Target, a bacterial DUF465 domain-containing protein: MLGETHDILHEFPDLEGTIRKLRQEDTEFAGLMEKHDSLDDEIRNLEELNQPIDDLKMEELKKTRALLKDQIYQYLRDNK

Starting binder, a nanobody (VHH): EVQLVESGGGLVQPGGSLRLSCAASGFTSIILSIAWFRQAPGKEREFVAESSFTGRITYGASVVGRFTMSRDDSKNTVYLQMNSLRAEDTAVYYCAADLPTVSGSRYDYWGQGTLVTVSS

In silico complex, binder last:
């Protein structure tokens, strides 16, 4: 599993089966996971490397990450 | 409006080289990544290469070691340098952009493609 999957599984460990099923069977869910994981990796890279980025743009990325996480949770709840 | 325009395709002999360009314009948000895909006649679309916002580059297994992706931020352009070309590389090559949206698939923005033909 990728490291980003650990963050979601840590918070909702009883959803591992649902996450695994949906990633294999539902292209929209897999896409949401890929978007979240890619964005999260980019944010972490920017923070770790202290690369210059406008504060408003960083805030935009972080808000988008939170909204993607909410959509993933809603998907998981609707498909338990 | 986001617009992606590929160029640089053409006819090349096996073992030859070709450089593709993808010019991006009309962005009002950060581009999370830009990727190259290709589709050969009768086959499914295949991932070729991707450059993330922070500059990380990932290659598909079939092209690693032969293709090099780069970008020029001053021109909002990404490049795909294709070396050691083979007949199997014949395809329409597409540029695609991933924006930080809250819904949809990962690559919602696509160019029209540029044809690469590798033939004697």

The site is mostly helical. One stretch of the target presents the polar residues Lys35, Ser38 and Glu42 beside Leu39 and Leu46. A loop carrying Ile53 leads to a second stretch, where Leu61, Leu67 and Leu68 lie among polar neighbours such as Thr64.

Each chain is numbered sequentially, so nanobody positions follow no antibody numbering scheme. All structures and binding outcomes here are computed, and none is measured. Each step edits the incumbent, the best design so far.

## Step 1

How does binding shift, if at all, with p.Ile30Leu + p.Arg56Glu?

Prediction: It shifts downward.

In the incumbent, binder Ile30 rests against target Lys57 and Leu61, while binder Arg56 forms a salt bridge with target Asp41. Glutamate may repel that aspartate, but the variant has no reliable pose, and either edit could be responsible.

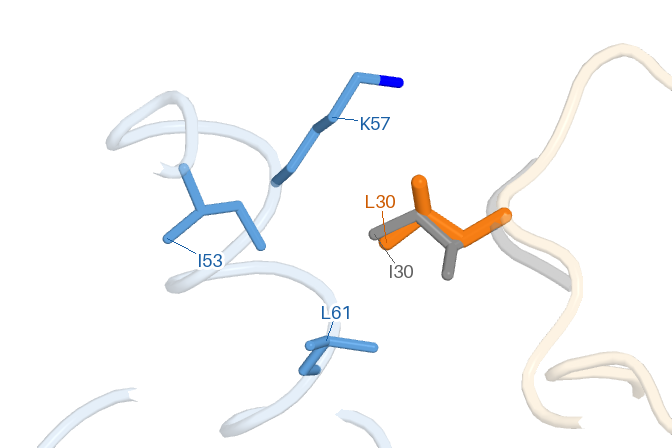
The p.Ile30Leu edit overlaid on the incumbent's pose near target Ile53, Lys57 and Leu61, with the old side chain gray, the new one orange and target residues blue. These views use one predicted model apiece and draw its polar contacts as dashes; the description keeps to bonds found in a majority of the models.

## Step 2

Is p.Asp98Glu + p.Val102Ala bad news for binding?

Prediction: Neither good nor bad.

Binder Asp98 pairs with target Lys35. Binder Val102 touches target Leu67 and hydrogen-bonds through its backbone to Gln71. The edits preserve the charge and the backbone groups, which may explain the tolerance, though the new contacts are uncertain. The incumbent stays.

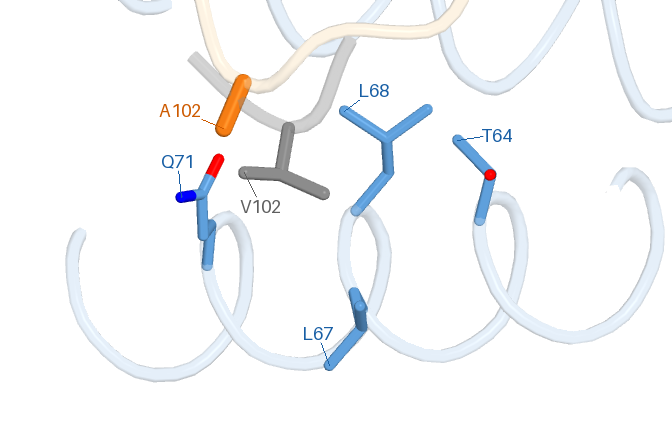
The p.Val102Ala edit overlaid on the incumbent's pose near target Leu67, Leu68 and Gln71.

## Step 3

Does p.Arg56Ser leave the target bound more firmly than the incumbent does?

Prediction: No, less firmly.

Serine is short and uncharged, so it cannot reproduce the arginine's salt bridge to target Asp41. That loss is a plausible cause, although the variant cannot be placed with confidence.

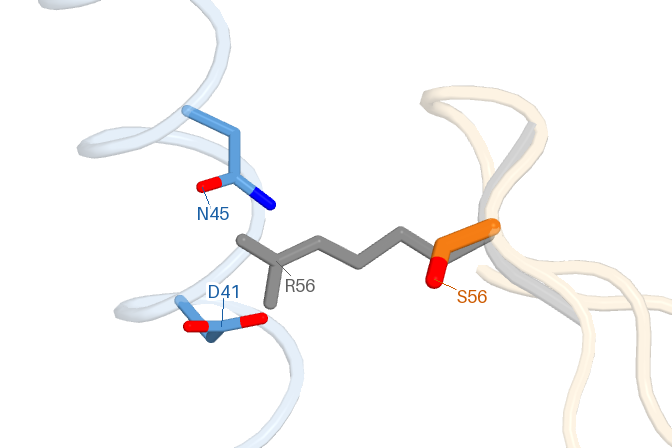
The p.Arg56Ser edit overlaid on the incumbent's pose near target Asp41 and Asn45.

## Step 4

Does binding survive p.Leu32Phe + p.Thr54Asn intact?

Prediction: No, it weakens.

Binder Leu32 meets target Leu39, while binder Thr54 hydrogen-bonds to target Glu42 and leans on Leu46. A phenyl ring might crowd the first contact, or an amide misalign the second. No dependable pose settles the matter.

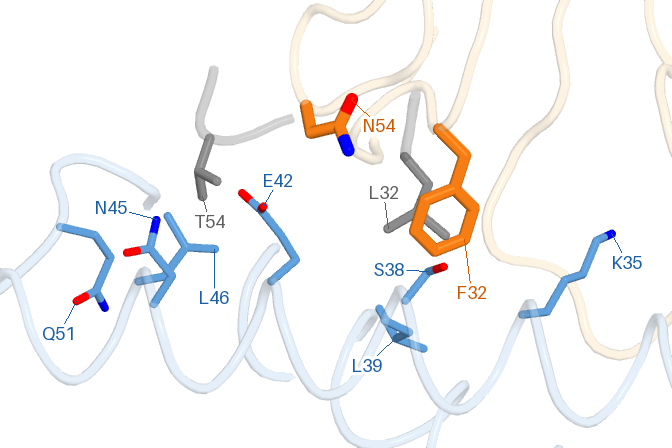
The p.Leu32Phe + p.Thr54Asn edits with target Leu39, Glu42 and Leu46.

## Step 5

If p.Thr54Lys + p.Val102Asp goes into the binder, is the complex more or less stable?

Prediction: Less stable.

Lysine removes the hydroxyl that bonds to target Glu42, and aspartate puts a charge where valine meets target Leu67. Burying charge against a nonpolar surface is generally costly, but the new arrangement is unresolved and neither edit is isolated.

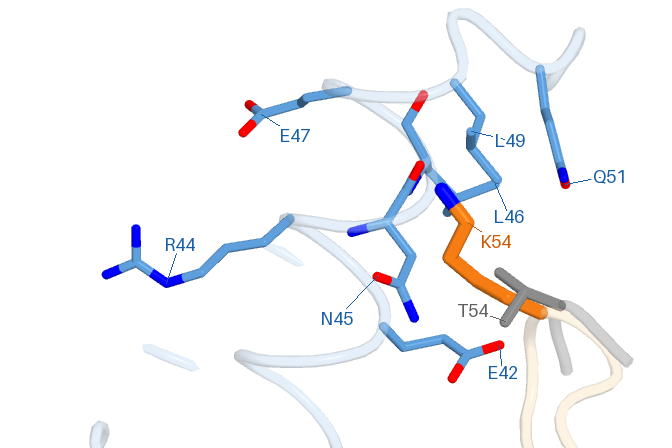
The p.Thr54Lys edit overlaid on the incumbent's pose near target Glu42, Asn45 and Leu46.

## Step 6

What is the verdict on p.Ile30Asn + p.Ser52Tyr: tighter, looser or the same binding?

Prediction: Looser.

Asparagine replaces a hydrophobic side chain lying against target Lys57 and Leu61. Tyrosine carries its hydroxyl much farther out than the serine that bonds to target Glu42. Either could spoil the fit, and there is no trustworthy pose to consult.

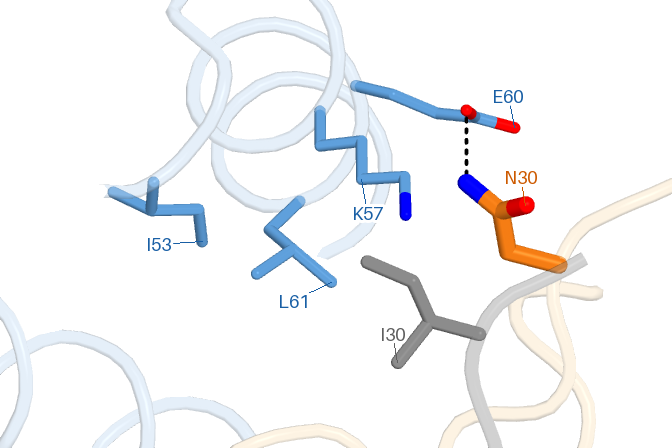
The p.Ile30Asn edit with target Lys57, Glu60 and Leu61.

## Step 7

Which way, if any, does binding shift with p.Ser52Asn?

Prediction: It shifts downward.

Binder Ser52 hydrogen-bonds to target Glu42. Asparagine can also donate hydrogen bonds, so the result suggests that the donor's reach and direction matter, although its placement is uncertain. The starting design remains the incumbent.

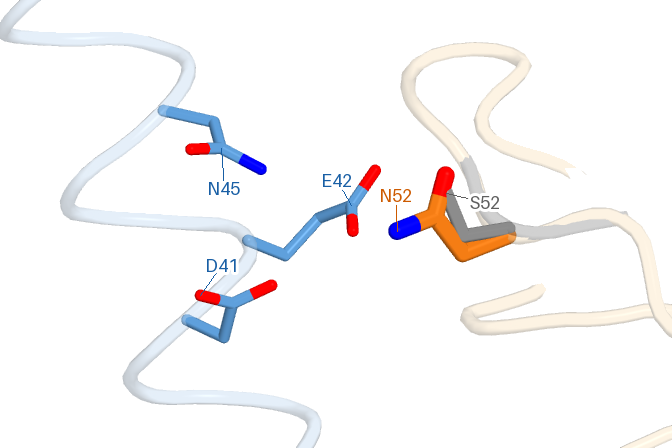
The p.Ser52Asn edit overlaid on the incumbent's pose near target Asp41, Glu42 and Asn45.

## Step 8

Is p.Pro100Asn bad news for binding?

Prediction: No, it is very good news.

Binder Pro100, in the CDR3 loop, sits against target Leu61 and Thr64 but cannot donate a hydrogen bond. Asparagine keeps both contacts and adds hydrogen bonds to Thr64 and the backbone of target Glu60. Satisfying these polar groups without giving up packing probably explains the large gain.

Elsewhere, binder Arg56 gains a salt bridge to target Glu42, and binder Val102 reaches target Leu68. This variant becomes the incumbent.

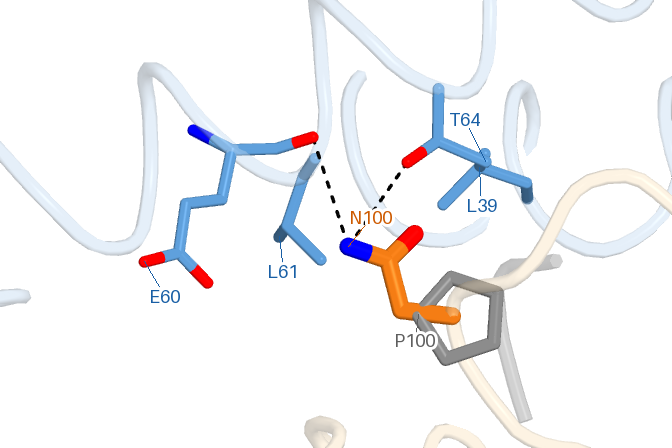
The p.Pro100Asn edit with target Glu60, Leu61 and Thor64.

## Step 9

Does p.Asp98Glu hold the target more firmly than the new incumbent does?

Prediction: No, about as firmly.

The longer glutamate trades the salt bridge with target Lys35 for packing against it and a hydrogen bond to target Ser38. Binder Arg56 and Arg106 also lose salt bridges, suggesting that these charge pairs are not decisive in this design. The edit is not kept.

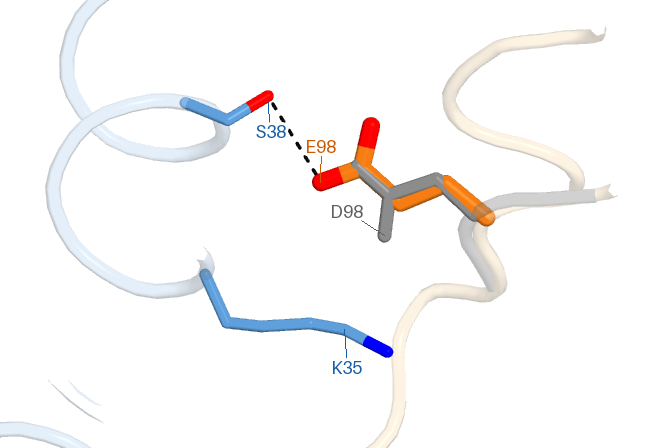
The p.Asp98Glu edit with target Lys35 and Ser38.

## Step 10

Does binding come through p.Gly104Leu intact?

Prediction: Yes, essentially unchanged.

Binder Gly104 only grazes the target, whereas leucine settles against target Glu28 and Leu32. The extra contact brings no clear benefit, perhaps because it lies at the rim of the site. Glycine stays.

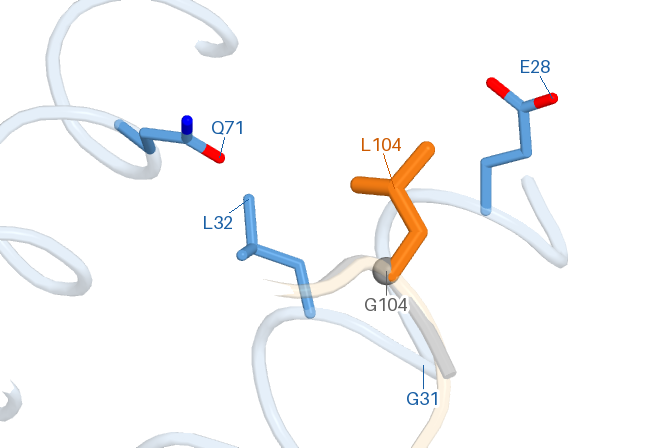
The p.Gly104Leu edit with target Glu28, Gly31 and Leu32.

## Step 11

With p.Leu32Gly in the binder, is the complex more or less stable?

Prediction: Much less stable.

Glycine loses the leucine's contact with target Leu39 and finds no lasting substitute. Binder Ile30 also lets go of target Lys57 and Leu61, and binder Phe53 of target Ile53. The leucine appears to support a whole hydrophobic cluster, and it is retained.

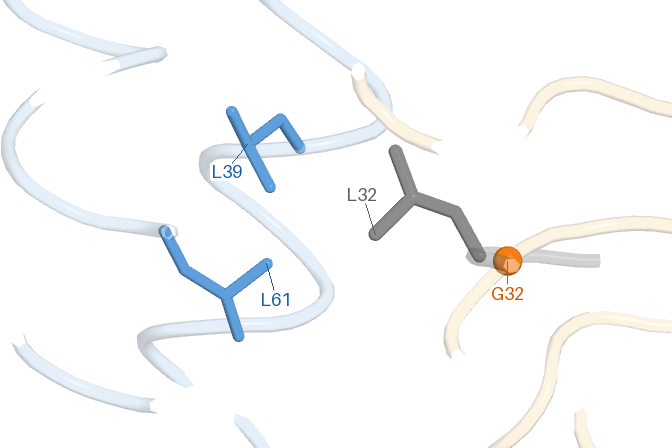
The p.Leu32Gly edit with target Leu39 and Leu61.

## Step 12

Is binding tighter, looser or the same with p.Ile30His?

Prediction: Far looser.

Binder Ile30 nestles against target Lys57, Glu60 and Leu61. Even charged residues offer nonpolar carbon along their side chains, and a flat, polar imidazole probably matches that surface poorly. The variant yields no reliable pose to confirm this.

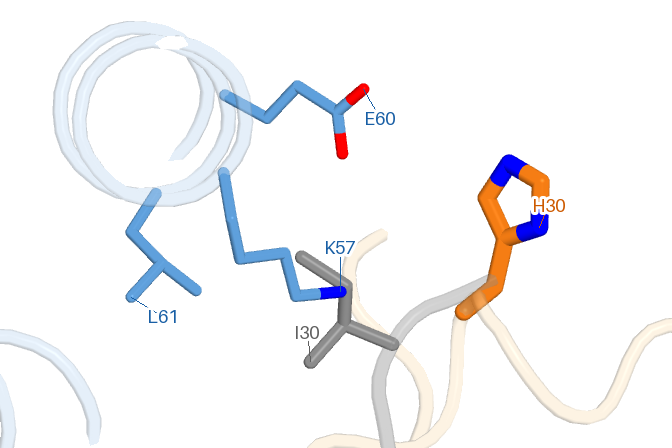
The p.Ile30His edit with target Lys57, Glu60 and Leu61.

## Step 13

How does binding shift, if at all, with p.Thr54Ser?

Prediction: It shifts upward.

Serine keeps the backbone and side-chain hydrogen bonds to target Glu42 and the contact with Leu46, while giving up threonine's contacts with Asn45. Binder Phe53 now reaches target Leu61, and binder Gly104 bonds backbone to backbone with target Leu32, though some contacts disappear, including binder Arg56's bridge to target Glu42.

Shedding the methyl group may let the binder seat more comfortably. The edit is carried forward.

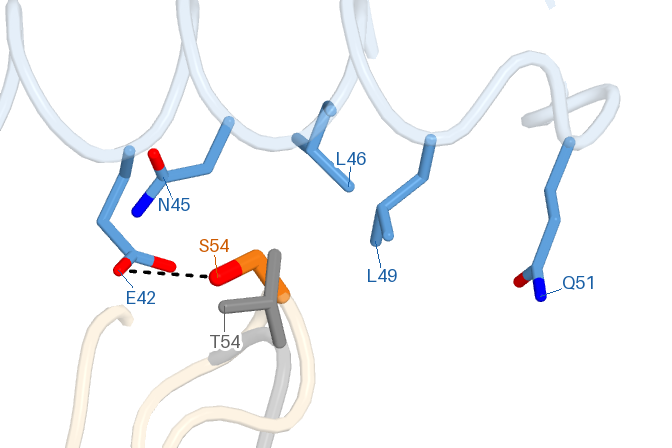
The p.Thr54Ser edit with target Glu42, Asn45 and Leu46.

## Step 14

Does p.Phe53Asn + p.Arg106Leu spell bad news for binding?

Prediction: Yes, very bad news.

Binder Asn53 keeps the backbone bond to target Glu42 but loses the ring's packing against Leu46, Ile53 and Leu61. Binder Leu106 still touches target Glu34 and Lys35 but lacks arginine's hydrogen bond to Ser38. Either loss, or both, could explain the drop.

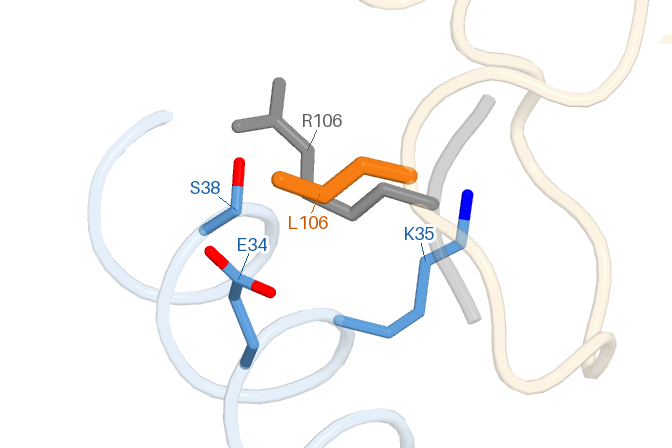
The p.Arg106Leu edit with target Glu34, Lys35 and Ser38.

## Step 15

Does p.Asn100Arg leave the target more firmly bound?

Prediction: No, far less firmly.

Binder Asn100 fits against target Leu61 and Thr64 while bonding to Thr64 and the Glu60 backbone. Arginine has donors too, but is probably too long for this space and brings a charge as well. Its own contacts cannot be assigned reliably.

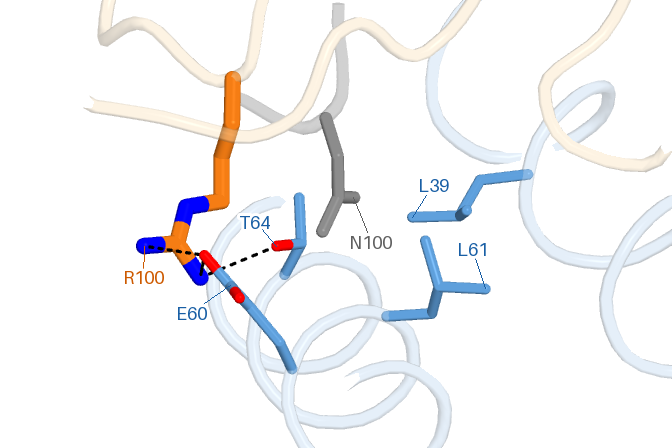
The p.Asn100Arg edit with target Glu60, Leu61 and Thr64.

## Step 16

Does binding survive p.Ser52Thr intact?

Prediction: Yes, at about the same strength.

Threonine preserves the hydrogen bond to target Glu42 and adds some packing against it. Set beside the asparagine result, this suggests that the position suits a hydroxyl close to the backbone. The incumbent keeps serine.

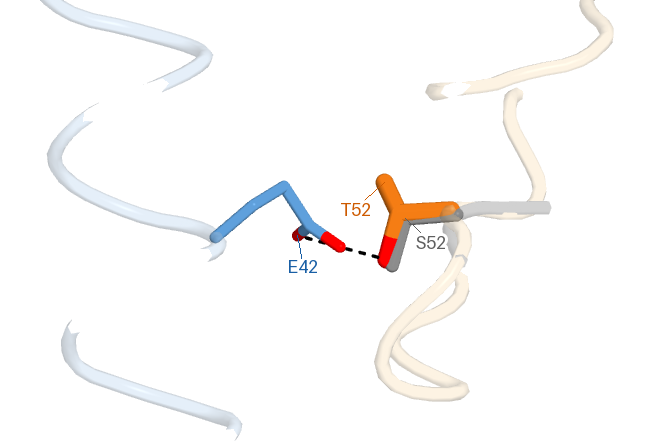
The p.Ser52Thr edit with target Glu42.

## Step 17

If the binder takes p.Asp98Tyr, is the complex more or less stable?

Prediction: Much less stable.

Tyrosine gives up the salt bridge to target Lys35, instead bonding to its backbone and lying against it and Ser38. Binder Phe53, Leu99 and Gly104 lose their backbone hydrogen bonds to the target, while Thr101 and Ser103 gain new ones. Since glutamate loses the same bridge harmlessly, rearrangement around the bulky ring is the likelier cause.

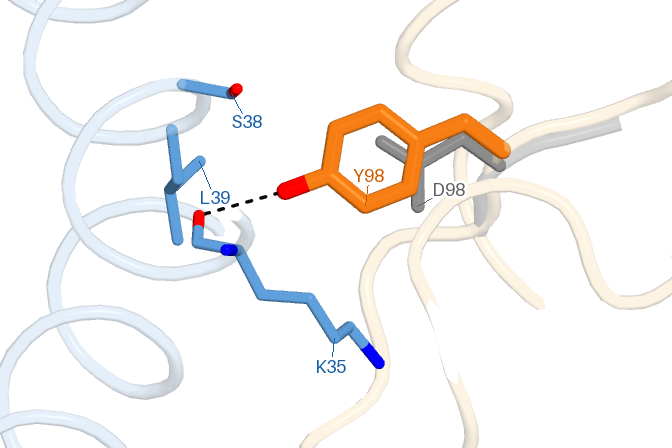
The p.Asp98Tyr edit with target Lys35, Ser38 and Leu39.

## Step 18

What is the verdict on p.Leu99Glu + p.Thr101Asp: tighter, looser or the same?

Prediction: About the same.

Binder residue 99 bonds to target Lys35 through its backbone with either side chain. Binder Asp101 forms a salt bridge with that lysine, which threonine only brushes, and binder Val102 gains a backbone bond to target Gln71. The contacts do not explain the lack of benefit. Neither edit is kept.

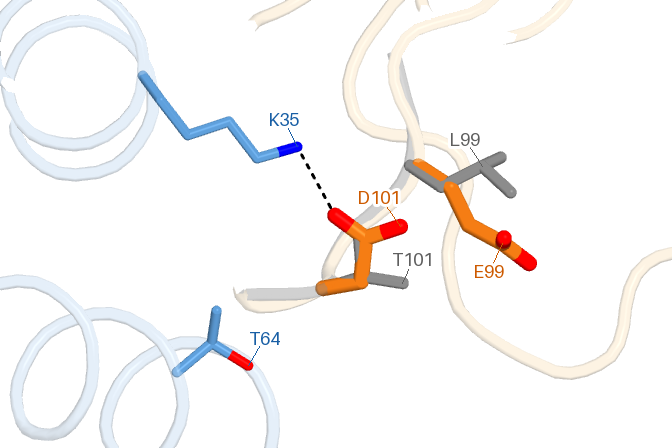
The p.Leu99Glu + p.Thr101Asp edits with target Lys35 and Thr64.

## Step 19

Which way, if any, does binding shift with p.Phe53Leu + p.Leu99Val?

Prediction: It shifts upward.

Binder Leu53 retains contact with target Leu46 and Ile53 and the backbone bond to Glu42, and trades packing against Leu61 for packing against Glu42. Binder Val99 keeps the backbone bond to target Lys35, and binder Ser54 now touches target Asn45. Smaller hydrophobic side chains may fit more neatly, but neither edit can be credited alone. Both are carried forward.

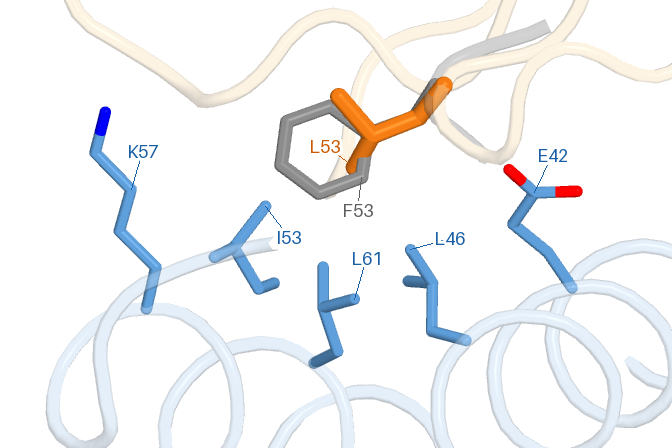
The p.Phe53Leu edit with target Glu42, Leu46, Ile53 and Leu61.

## What the target wants

The best design overall carries p.Phe53Leu + p.Thr54Ser + p.Leu99Val + p.Pro100Asn. It is predicted to bind far better than the start, and its interface is modelled with confidence.

Final binder: EVQLVESGGGLVQPGGSLRLSCAASGFTSIILSIAWFRQAPGKEREFVAESSLSGRITYGASVVGRFTMSRDDSKNTVYLQMNSLRAEDTAVYYCAADVNTVSGSRYDYWGQGTLVTVSS

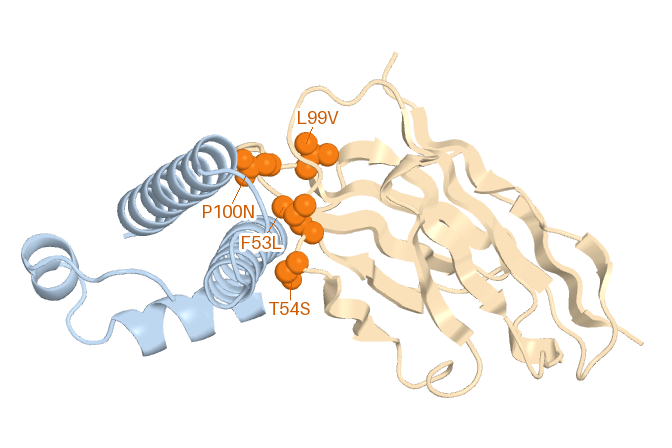
The final complex, with the target pale blue, the binder pale orange and side chains that differ from the start as orange spheres.

The predictions favor hydrophobic side chains at binder positions 30, 32 and 53, covering target Leu61, Leu39, Leu46 and Ile53. Around target Glu42 they favor small hydroxyl residues: serine or threonine at binder position 52, and preferably serine at 54. The largest gain comes from binder Asn100, which both packs and hydrogen-bonds along the helix bearing target Thr64.

Near target Lys35, either acidic residue suits binder position 98, while 99 works through its backbone and appears tolerant. Binder Arg56 helps in the starting design, though it is not among the final contacts, and Arg106 is never tested alone.

The predictions argue against removing the binder's side chain at 32, making 30 polar, or placing a bulky residue at 98 or 100. Extra contacts at 101 and 104 bring no clear gain in the variants tried, so the modelled preference is for a close fit at the centre of the site.